# An antibody Fv against a PhnB-like domain-containing protein

The target, a PhnB-like domain-containing protein: MVLQAFINFNGNCREAVEFYAKTFGVEKQPMMTFGEMPDPDFPMTEDVKKRILYTALNIDGHNLMFSDTMPGMPFVAGNNMSLTYSTKDKKKIEKLFNALKKDGKVAMELQETFWSGFYGMVTDKFGIQWQLSLDDGKM

The starting Fv: VH: QVQLVQSGAEVKKPGASVKVSCKAFGYTFTMYIIHWVRQAPGQGLEWVGWIDPKNGGTNYAQKFQGRVTMTRDTSISTAYMELSRLRSDDTAVYYCARYHWGVMVLSIWGQGTMVTVSS VL: DIQMTQSPSSVSASVGDRVTIACRASESIEAYLNWYQQRPGKAPQLLIYAASNLKSGVPSRFSGSGSGTDFTLTINSLQPEDFATYYCQQINYDSATFGGGTKLEIK

Folding the sequences together gives this model.
Amino acid sequence: MVLQAFINFNGNCREAVEFYAKTFGVEKQPMMTFGEMPDPDFPMTEDVKKRILYTALNIDGHNLMFSDTMPGMPFVAGNNMSLTYSTKDKKKIEKLFNALKKDGKVAMELQETFWSGFYGMVTDKFGIQWQLSLDDGKM
Amino acid sequence: QVQLVQSGAEVKKPGASVKVSCKAFGYTFTMYIIHWVRQAPGQGLEWVGWIDPKNGGTNYAQKFQGRVTMTRDTSISTAYMELSRLRSDDTAVYYCARYHWGVMVLSIWGQGTMVTVSS
Amino acid sequence: DIQMTQSPSSVSASVGDRVTIACRASESIEAYLNWYQQRPGKAPQLLIYAASNLKSGVPSRFSGSGSGTDFTLTINSLQPEDFATYYCQQINYDSATFGGGTKLEIK
């Protein structure tokens, strides 16, 4: 049993997942689309058919799950959740931070803190908030 | 083309069991949860439970716990609802309906199966 | 368990009238509220999903509104085919609950 994150997008899930797969250097998994699940009560445009019903990435042995919402369903991007990535590899922290910040917004540049010798905060171009933290035993 | 077709009407005595079938056409049966909803004559809609055809998982309304069993046969794209220890207030039309995960609705409904419980 | 209270239980109205049907949840269901129409002897049919979205093919005289606990279905300029029973429904990953229904009858 494991707790996992599930991230919703409002139409750009495929682009986001491709970006994360490249950024973290992991293989894409099969993507299930809404077009594979027809319903005569919900006719779909070609753009809606391409929306992602489900996919995932395995990053360092942990699943991160993704989908798009259907048009008309409630969708509100919030600011009260973040994903934290920790590793003992300082060069990897710098590489990931620089990739995630491209076309994003840096909340805290990579710097020393009392809990980590190399720590940064960034919201990426898809609106997902990240904390990157060197696992150096400070906390 | 997408449709759910249910078994025919049943007449049962109190204490017996009934098993209603719901056969899916025009879509991949294992990709959608099936809900069961009943309606007593002149009354409103009452949720009975759902089954996930992919793995056979179920969830039942508390009122029906211990008396209802939902099963499926994926080789013939058919869901079943069995209700045991029938009593006269189980007389109702029983519907199966397909759940649409993306918009959270019961969009495709079967035609209904009348179950009459009388002595 | 979430309780769904629907009012009124019946309405008498004439063709061309405006009718409003209310539905109240015992706790917040955000916007996850559906409306169904049921004609005598027929299975229910979806009208509105996520509180305010019309299913494809539903006439624009139907509208839904609300969020949280209080929801309404409005029918503008009733037509003969609109005389039916209407149900609200909460549904989530775990279960579903219907309102008691509102029978709309011709005056």
């Amino acid at each position: 049993m494991v707790l996992q994150a599930f991230i919703n997008f409002n139409g750009n899930c495929r682009e986001a997942v491709e970006f994360y797969a490249k950024t973290f250097g992991v293989e894409k998994q099969p993507m299930m689309t809404f077009g594979e699940m027809p319903d005569p009560d919900f006719p779909m445009t070609e753009d809606v058919k391409k929306r992602i019903l489900y996919t995932a990435l395995n990053i360092d042995g942990h699943n991160l799950m993704f989908s798009d919402t259907m048009p008309g369903m409630p969708f509100v991007a919030g600011n009260n959740m973040s994903l934290t990535y920790s590793t003992k590899d300082k060069k990897k922290i710098e590489k990931l931070f620089n990739a995630l910040k491209k076309d994003g917004k840096v909340a805290m540049e990579l710097q020393e803190t009392f809990w980590s010798g190399f720590y940064g905060m960034v919201t990426d171009k898809f609106g997902i908030q990240w904390q990157l933290s060197l696992d150096d035993g400070k906390m | 083309q997408v449709q759910l077709v249910q078994s025919g009407a049943e007449v049962k005595k109190p204490g017996a069991s009934v098993k209603v079938s719901c056969k899916a056409f025009g879509y991949t049966f294992t990709m959608y949860i099936i809900h069961w909803v009943r309606q007593a004559p002149g009354q409103g809609l009452e949720w009975v439970g759902w089954i996930d055809p992919k793995n056979g998982g179920t969830n039942y309304a508390q009122k029906f716990q211990g008396r209802v069993t939902m099963t499926r046969d994926t080789s013939i794209s058919t869901a079943y609802m069995e209700l045991s220890r029938l009593r006269s207030d189980d007389t109702a039309v029983y519907y199966c309906a397909r759940y649409h995960w993306g918009v959270m609705v019961l969009s495709i409904w079967g035609q209904g199966t009348m179950v009459t419980v009388s002595s | 368990d979430i309780q769904m209270t629907q009012s009124p239980s019946s309405v008498s109205a004439s063709v061309g009238d405006r009718v409003t049907i209310a539905c109240r949840a015992s706790e917040s269901i955000e916007a996850y509220l559906n409306w169904y129409q049921q004609r005598p002897g027929k299975a229910p049919q979806l009208l509105i999903y996520a509180a305010s979205n019309l299913k494809s093919g539903v006439p624009s005289r139907f509208s839904g509104s609300g969020s949280g606990t209080d929801f309404t279905l409005t029918i503008n300029s009733l037509q003969p085919e609109d005389f039916a029973t209407y149900y609200c429904q909460q549904i989530n990953y775990d279960s579903a609950t219907f309102g008691g229904g509102t029978k709309l009858e011709i005056k």

## The site

The Fv covers a mostly loop-built surface. On the target, helical Phe34 and Glu36 lead into a loop carrying Met37, the acidic Asp39 and Asp41, and Phe42. Leu53 and another loop, with Met70, Gly72, Met73 and Pro74, add largely nonpolar surface.

Binder residues are marked HC (heavy chain) or LC (light chain) and numbered sequentially along each chain; unmarked residues belong to the target. All structures and binding effects here are computed, not measured, and may be mistaken.

## CDR-L2 and the adjoining framework

If LC Lys55 to Leu is tested, it is predicted to come out behind the starting design. The lysine lies against Asp41 and forms a salt bridge with it. The mutant has no reliable modelled pose, but leucine cannot pair with a carboxylate, which probably explains the loss.

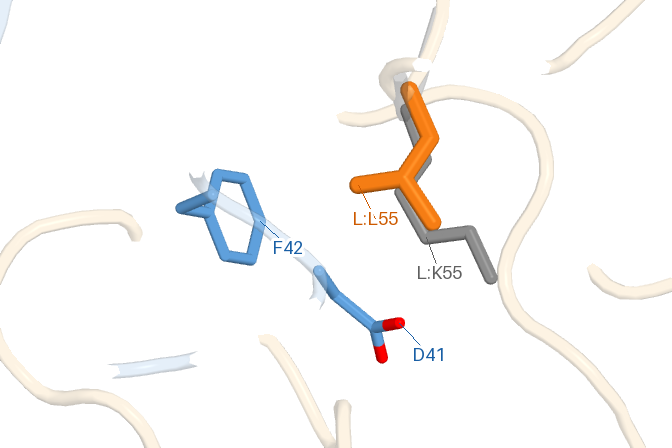
LC Lys55 to Leu beside Asp41 and Phe42, with the old side chain gray, the new one orange and target residues blue. Here and below, any dashes link polar atoms that lie close in one sampled model; the text counts only contacts that most of the models share.

Swapped into the starting design, LC Tyr49 to Leu impairs predicted binding. This framework tyrosine rests against Phe42 and Met73. Where leucine would sit is uncertain, though it plausibly covers these hydrophobic side chains less well than a flat ring.

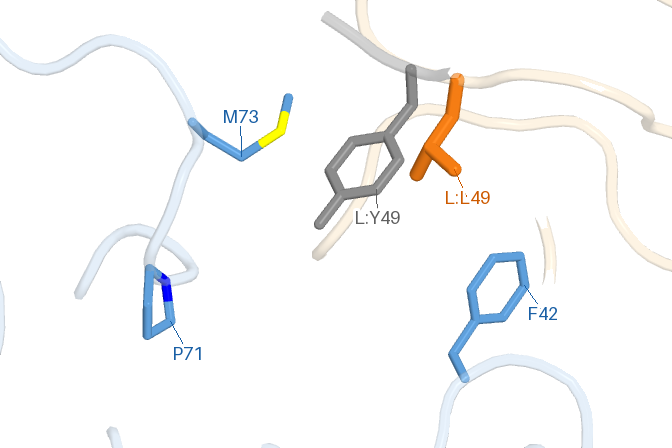
LC Tyr49 to Leu near target Phe42, Pro71 and Met73.

Were the binder to take on LC Tyr49 to Ser and LC Asn53 to Asp, the expected result would be a large loss of binding. Serine removes the ring from Phe42 and Met73, while aspartate replaces an amide that hydrogen-bonds to the Gly72 backbone. Either could hurt; the mutant cannot be placed with confidence, and their shares are unknown.

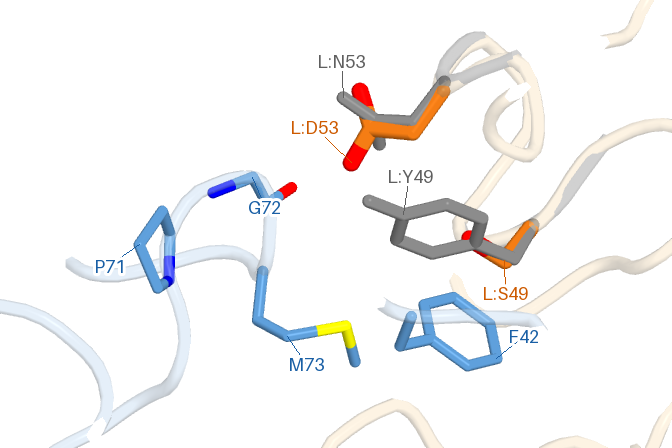
LC Tyr49 to Ser and LC Asn53 to Asp, laid onto the earlier design's pose, with target Phe42, Pro71, Gly72 and Met73.

For LC Asn53 to His, the prediction is weaker binding. Asparagine sits against Gly72 as well as bonding to its backbone. A bulkier imidazole may not reproduce that close fit, although there is no dependable structure to confirm this.

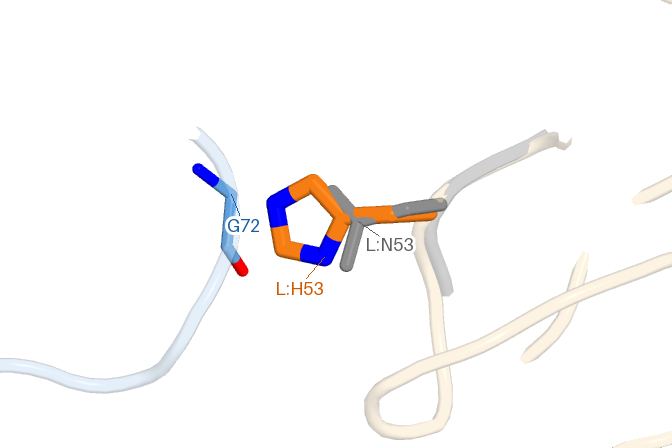
LC Asn53 to His beside target Gly72.

## The CDR-H3 tip and the LC tyrosines

With HC Gly102 to Pro and LC Tyr32 to Leu, the binder is predicted to hold the target about as firmly as before. Glycine only grazes Phe34, Met70 and Met73, whereas proline settles against Phe34, Met37 and Met70. LC Leu32 keeps the tyrosine's contact with Pro74 but loses Met73, as does LC Ala50. A gain and a loss may cancel, and neither substitution is kept.

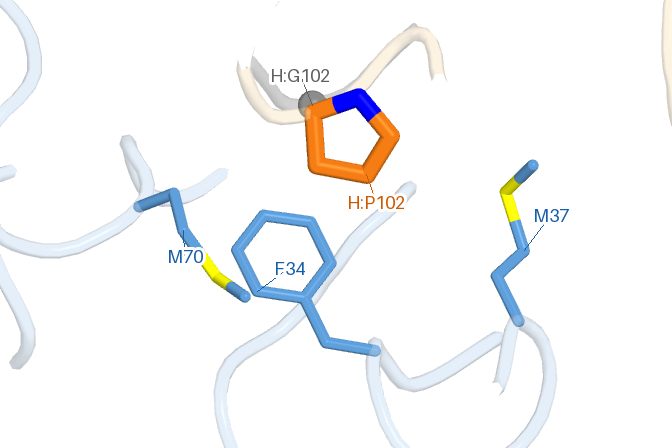
HC Gly102 to Pro among target Phe34, Met37 and Met70.

A mutant combining LC Tyr32 to Phe and LC Tyr49 to Trp is expected to fall behind the starting design. Both tyrosines touch Met73, with LC Tyr32 also on Pro74 and LC Tyr49 on Phe42. The new arrangement is unresolved. Keeping both positions aromatic is apparently not enough, but the missing hydroxyl and the larger ring cannot be judged separately.

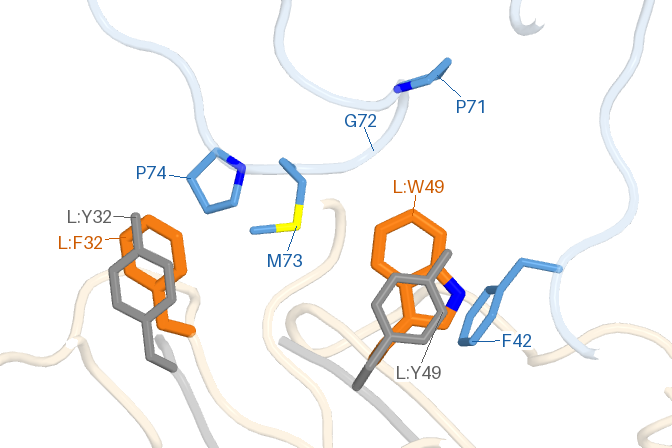
LC Tyr49 to Trp and LC Tyr32 to Phe with target Phe42, Pro71, Gly72, Met73 and Pro74.

Introduced together, HC Trp101 to Pro and HC Gly102 to Ala leave predicted binding essentially unaltered. The tryptophan's contacts with Phe34 and Leu53 give way to proline on Met37, while alanine engages Phe34 and Met70 more fully than glycine. The indole seems dispensable when other nonpolar contacts stand in. The starting design remains the best design so far.

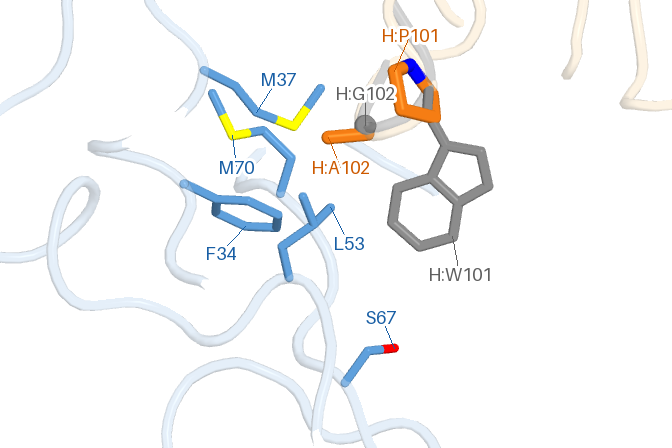
HC Gly102 to Ala and HC Trp101 to Pro near target Phe34, Met37, Leu53, Ser67 and Met70.

## Around target Asp39 and Phe42

Were the binder to take on HC Arg98 to Leu, the predicted result would be a loss of binding. Arginine forms a salt bridge with Asp39 and a hydrogen bond to the Pro38 backbone. The mutant's pose is uncertain, but a leucine side chain can supply neither, suggesting that this acidic loop favors a positive partner.

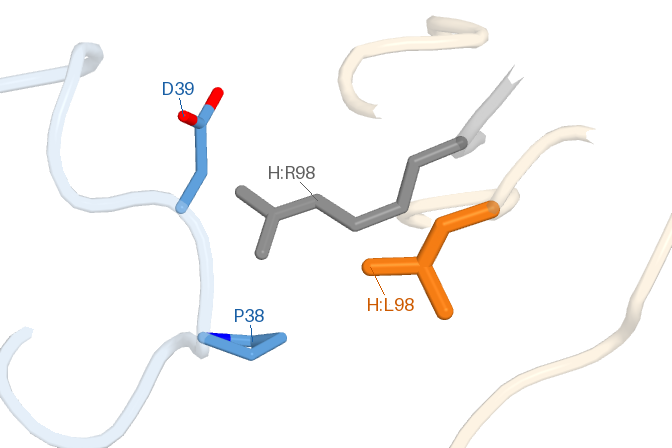
HC Arg98 to Leu beside target Pro38 and Asp39.

For HC Val105 to Leu, the computed verdict is worse. Valine nestles against Phe42, which LC Leu46 and LC Tyr49 also touch. No trustworthy pose emerges for the mutant; since leucine is also nonpolar, its extra length or different branching is the likelier problem.

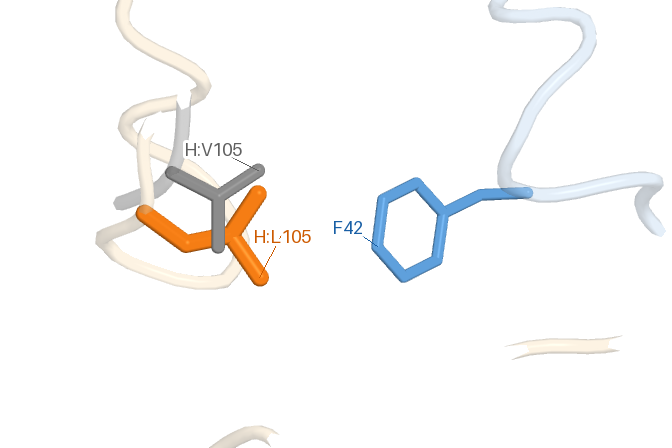
HC Val105 to Leu beside target Phe42.

With HC Ser107 to Met, the binder is predicted to hold the target less firmly. Serine hydrogen-bonds to Asp39 and touches Asp41. Methionine's contacts cannot be assigned, but a long side chain with no hydrogen-bond donor seems poorly suited to these carboxylates.

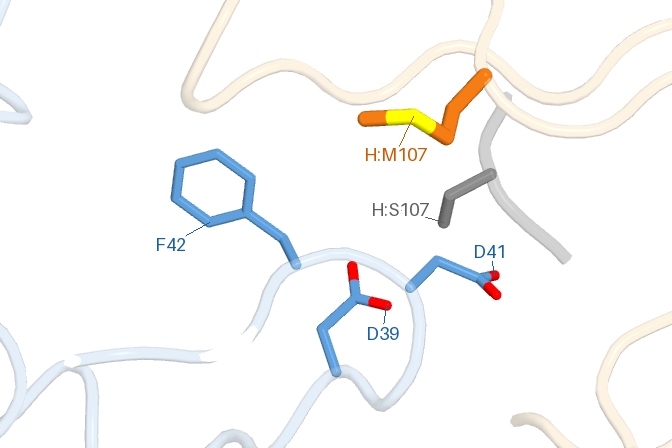
HC Ser107 to Met near target Asp39, Asp41 and Phe42.

If LC Tyr49 to Arg is tested, it is expected to trail the starting design. A flexible, charged side chain replaces the ring on Phe42 and Met73, and the complex is not reliably modelled. Like the other substitutions here, this fits a preference for tyrosine's particular shape.

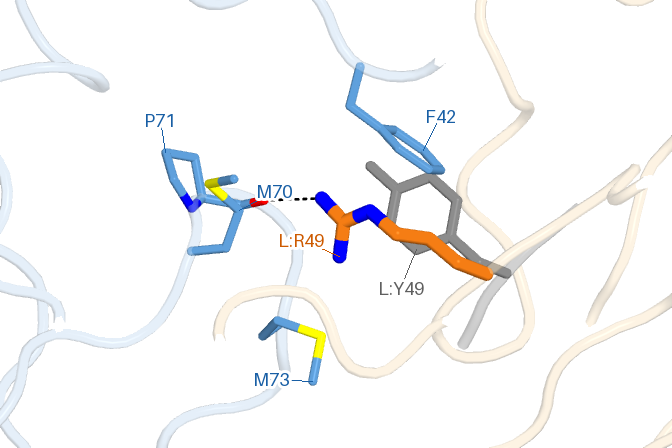
LC Tyr49 to Arg with target Phe42, Met70, Pro71 and Met73.

Swapped in together, HC Gly102 to Leu and HC Ser107 to Asn boost predicted binding. Leucine meets Phe34 and Leu53, where glycine offers little. Asparagine keeps serine's hydrogen bond to Asp39, adds another to Asp41 and touches Phe42. Elsewhere, HC Trp101 reaches Met37, and LC Ser56 meets Asp41 with a backbone-to-backbone hydrogen bond; HC Val2 and HC Ile108 leave Pro40, and HC Tyr32 loses its bond to the Met37 backbone. Nonpolar filling, added hydrogen bonding or both could be responsible. This mutant becomes the best design so far.

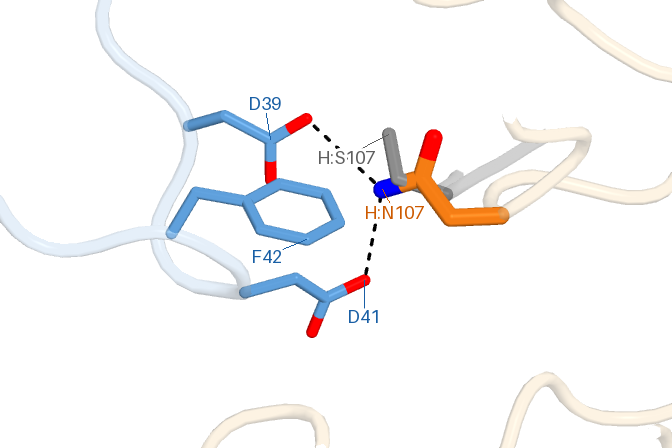
HC Ser107 to Asn near target Asp39, Asp41 and Phe42.

## CDR-H1 and CDR-H3

Were the best design so far to take on HC Met31 to Tyr, no real change in binding would be expected. Methionine touches Met37 in this design, and tyrosine touches Met32 instead. Trading one target methionine for another appears to be an even exchange, and the substitution is not kept.

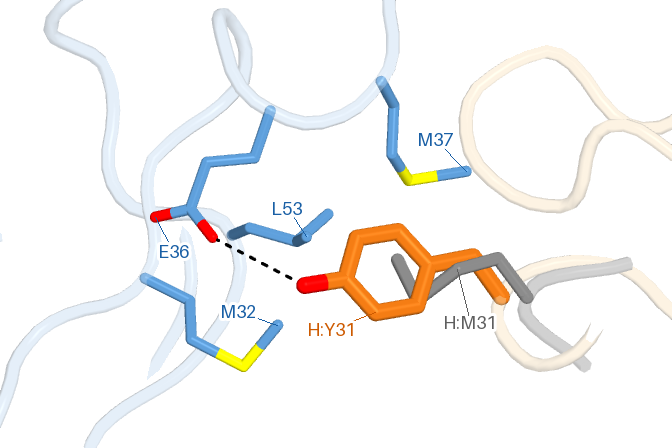
HC Met31 to Tyr with target Met32, Glu36, Met37 and Leu53.

For HC His100 to Asn, the prediction is stronger binding. Histidine rests against Asp39 and Phe42, whereas the smaller amide hydrogen-bonds to Asp39. HC Val2 regains Pro40 and HC Tyr32 bonds to the Pro38 backbone, although HC Leu102 leaves Leu53 and LC Ser56 loses its hold on Asp41. The new polar pairing probably outweighs those losses, and the substitution is carried forward.

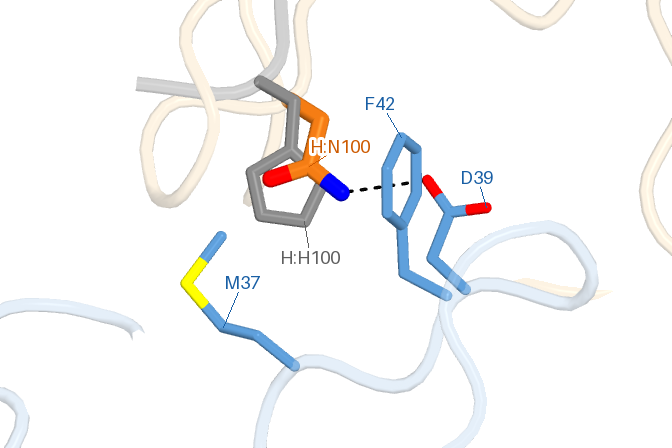
HC His100 to Asn near target Met37, Asp39 and Phe42.

With HC Leu102 to His and LC Ser56 to Asp, the binder is predicted to hold the target far less firmly. Leucine covers Phe34, Met37 and Met70; histidine keeps Phe34 and reaches Leu53 but gives up the methionines. LC Ser56 only brushes Asp41, while its replacement lies against Pro43, and HC Asn107 gains packing against Asp41. A polar ring in a greasy patch and a negative charge near an acidic loop are both plausible causes. Neither is kept.

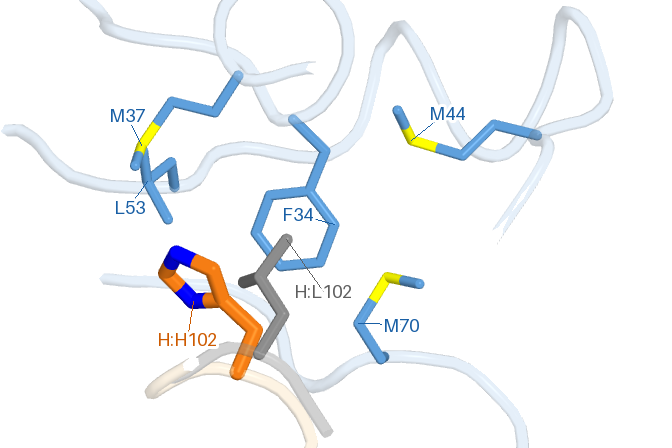
HC Leu102 to His among target Phe34, Met37, Met44, Leu53 and Met70.

If HC Trp101 to Val is tested, it is predicted to come out ahead of the best design so far. Tryptophan here leans on Leu53, while valine lies against Met37. With HC Leu102 already covering Phe34, a compact neighbor may fit more easily, though the contacts alone do not explain the gain. Valine is carried forward.

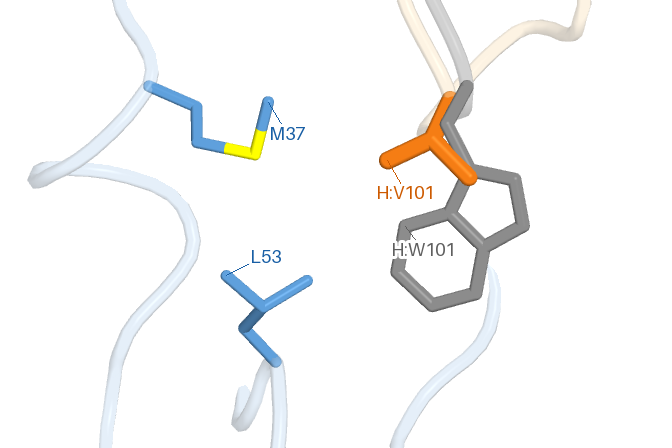
HC Trp101 to Val beside target Met37 and Leu53.

Swapped into the best design so far, HC Val105 to Phe severely impairs predicted binding. Valine sits against Phe42, yet the larger ring only skims Phe42 and Asp39. LC Leu46 also loses Phe42, though HC Asn107 gains packing against Asp41. As with leucine at this position, the likely reason is too little room, and valine stays.

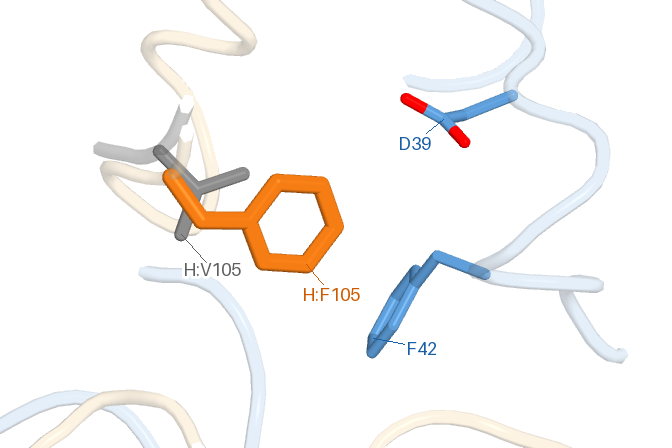
HC Val105 to Phe beside target Asp39 and Phe42.

## The whole interface

The best design overall: VH: QVQLVQSGAEVKKPGASVKVSCKAFGYTFTMYIIHWVRQAPGQGLEWVGWIDPKNGGTNYAQKFQGRVTMTRDTSISTAYMELSRLRSDDTAVYYCARYNVLVMVLNIWGQGTMVTVSS VL: DIQMTQSPSSVSASVGDRVTIACRASESIEAYLNWYQQRPGKAPQLLIYAASNLKSGVPSRFSGSGSGTDFTLTINSLQPEDFATYYCQQINYDSATFGGGTKLEIK

It carries HC His100 to Asn, HC Trp101 to Val, HC Gly102 to Leu and HC Ser107 to Asn. It is predicted to bind far better than the starting design, and its interface is modelled with confidence.

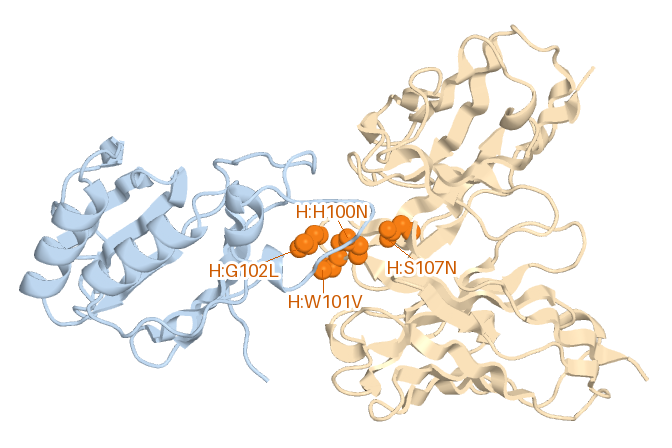
The final complex, with the target pale blue, the binder pale orange and side chains that differ from the start as orange spheres.

At the target's acidic loop, the predictions favor positive charges and compact hydrogen-bond donors: HC Arg98 and HC Asn100 for Asp39, LC Lys55 for Asp41, and HC Asn107 for both. HC Tyr32 and LC Asn53 add hydrogen bonds to the target backbone.

On the nonpolar surface, they favor fit over bulk. HC Val101 and HC Leu102 cover the patch formed by Phe34, Met37 and Met70, although the benefit of HC Leu102 is seen only jointly with HC Asn107. Phe42 suits the small HC Val105 and the ring of LC Tyr49, which also meets Met73 alongside HC Val103, HC Met104 and LC Tyr32.

The predictions argue against giving the aspartates nonpolar partners in place of polar ones, enlarging HC Val105, replacing LC Tyr49 or LC Asn53, and combining histidine at HC 102 with aspartate at LC 56.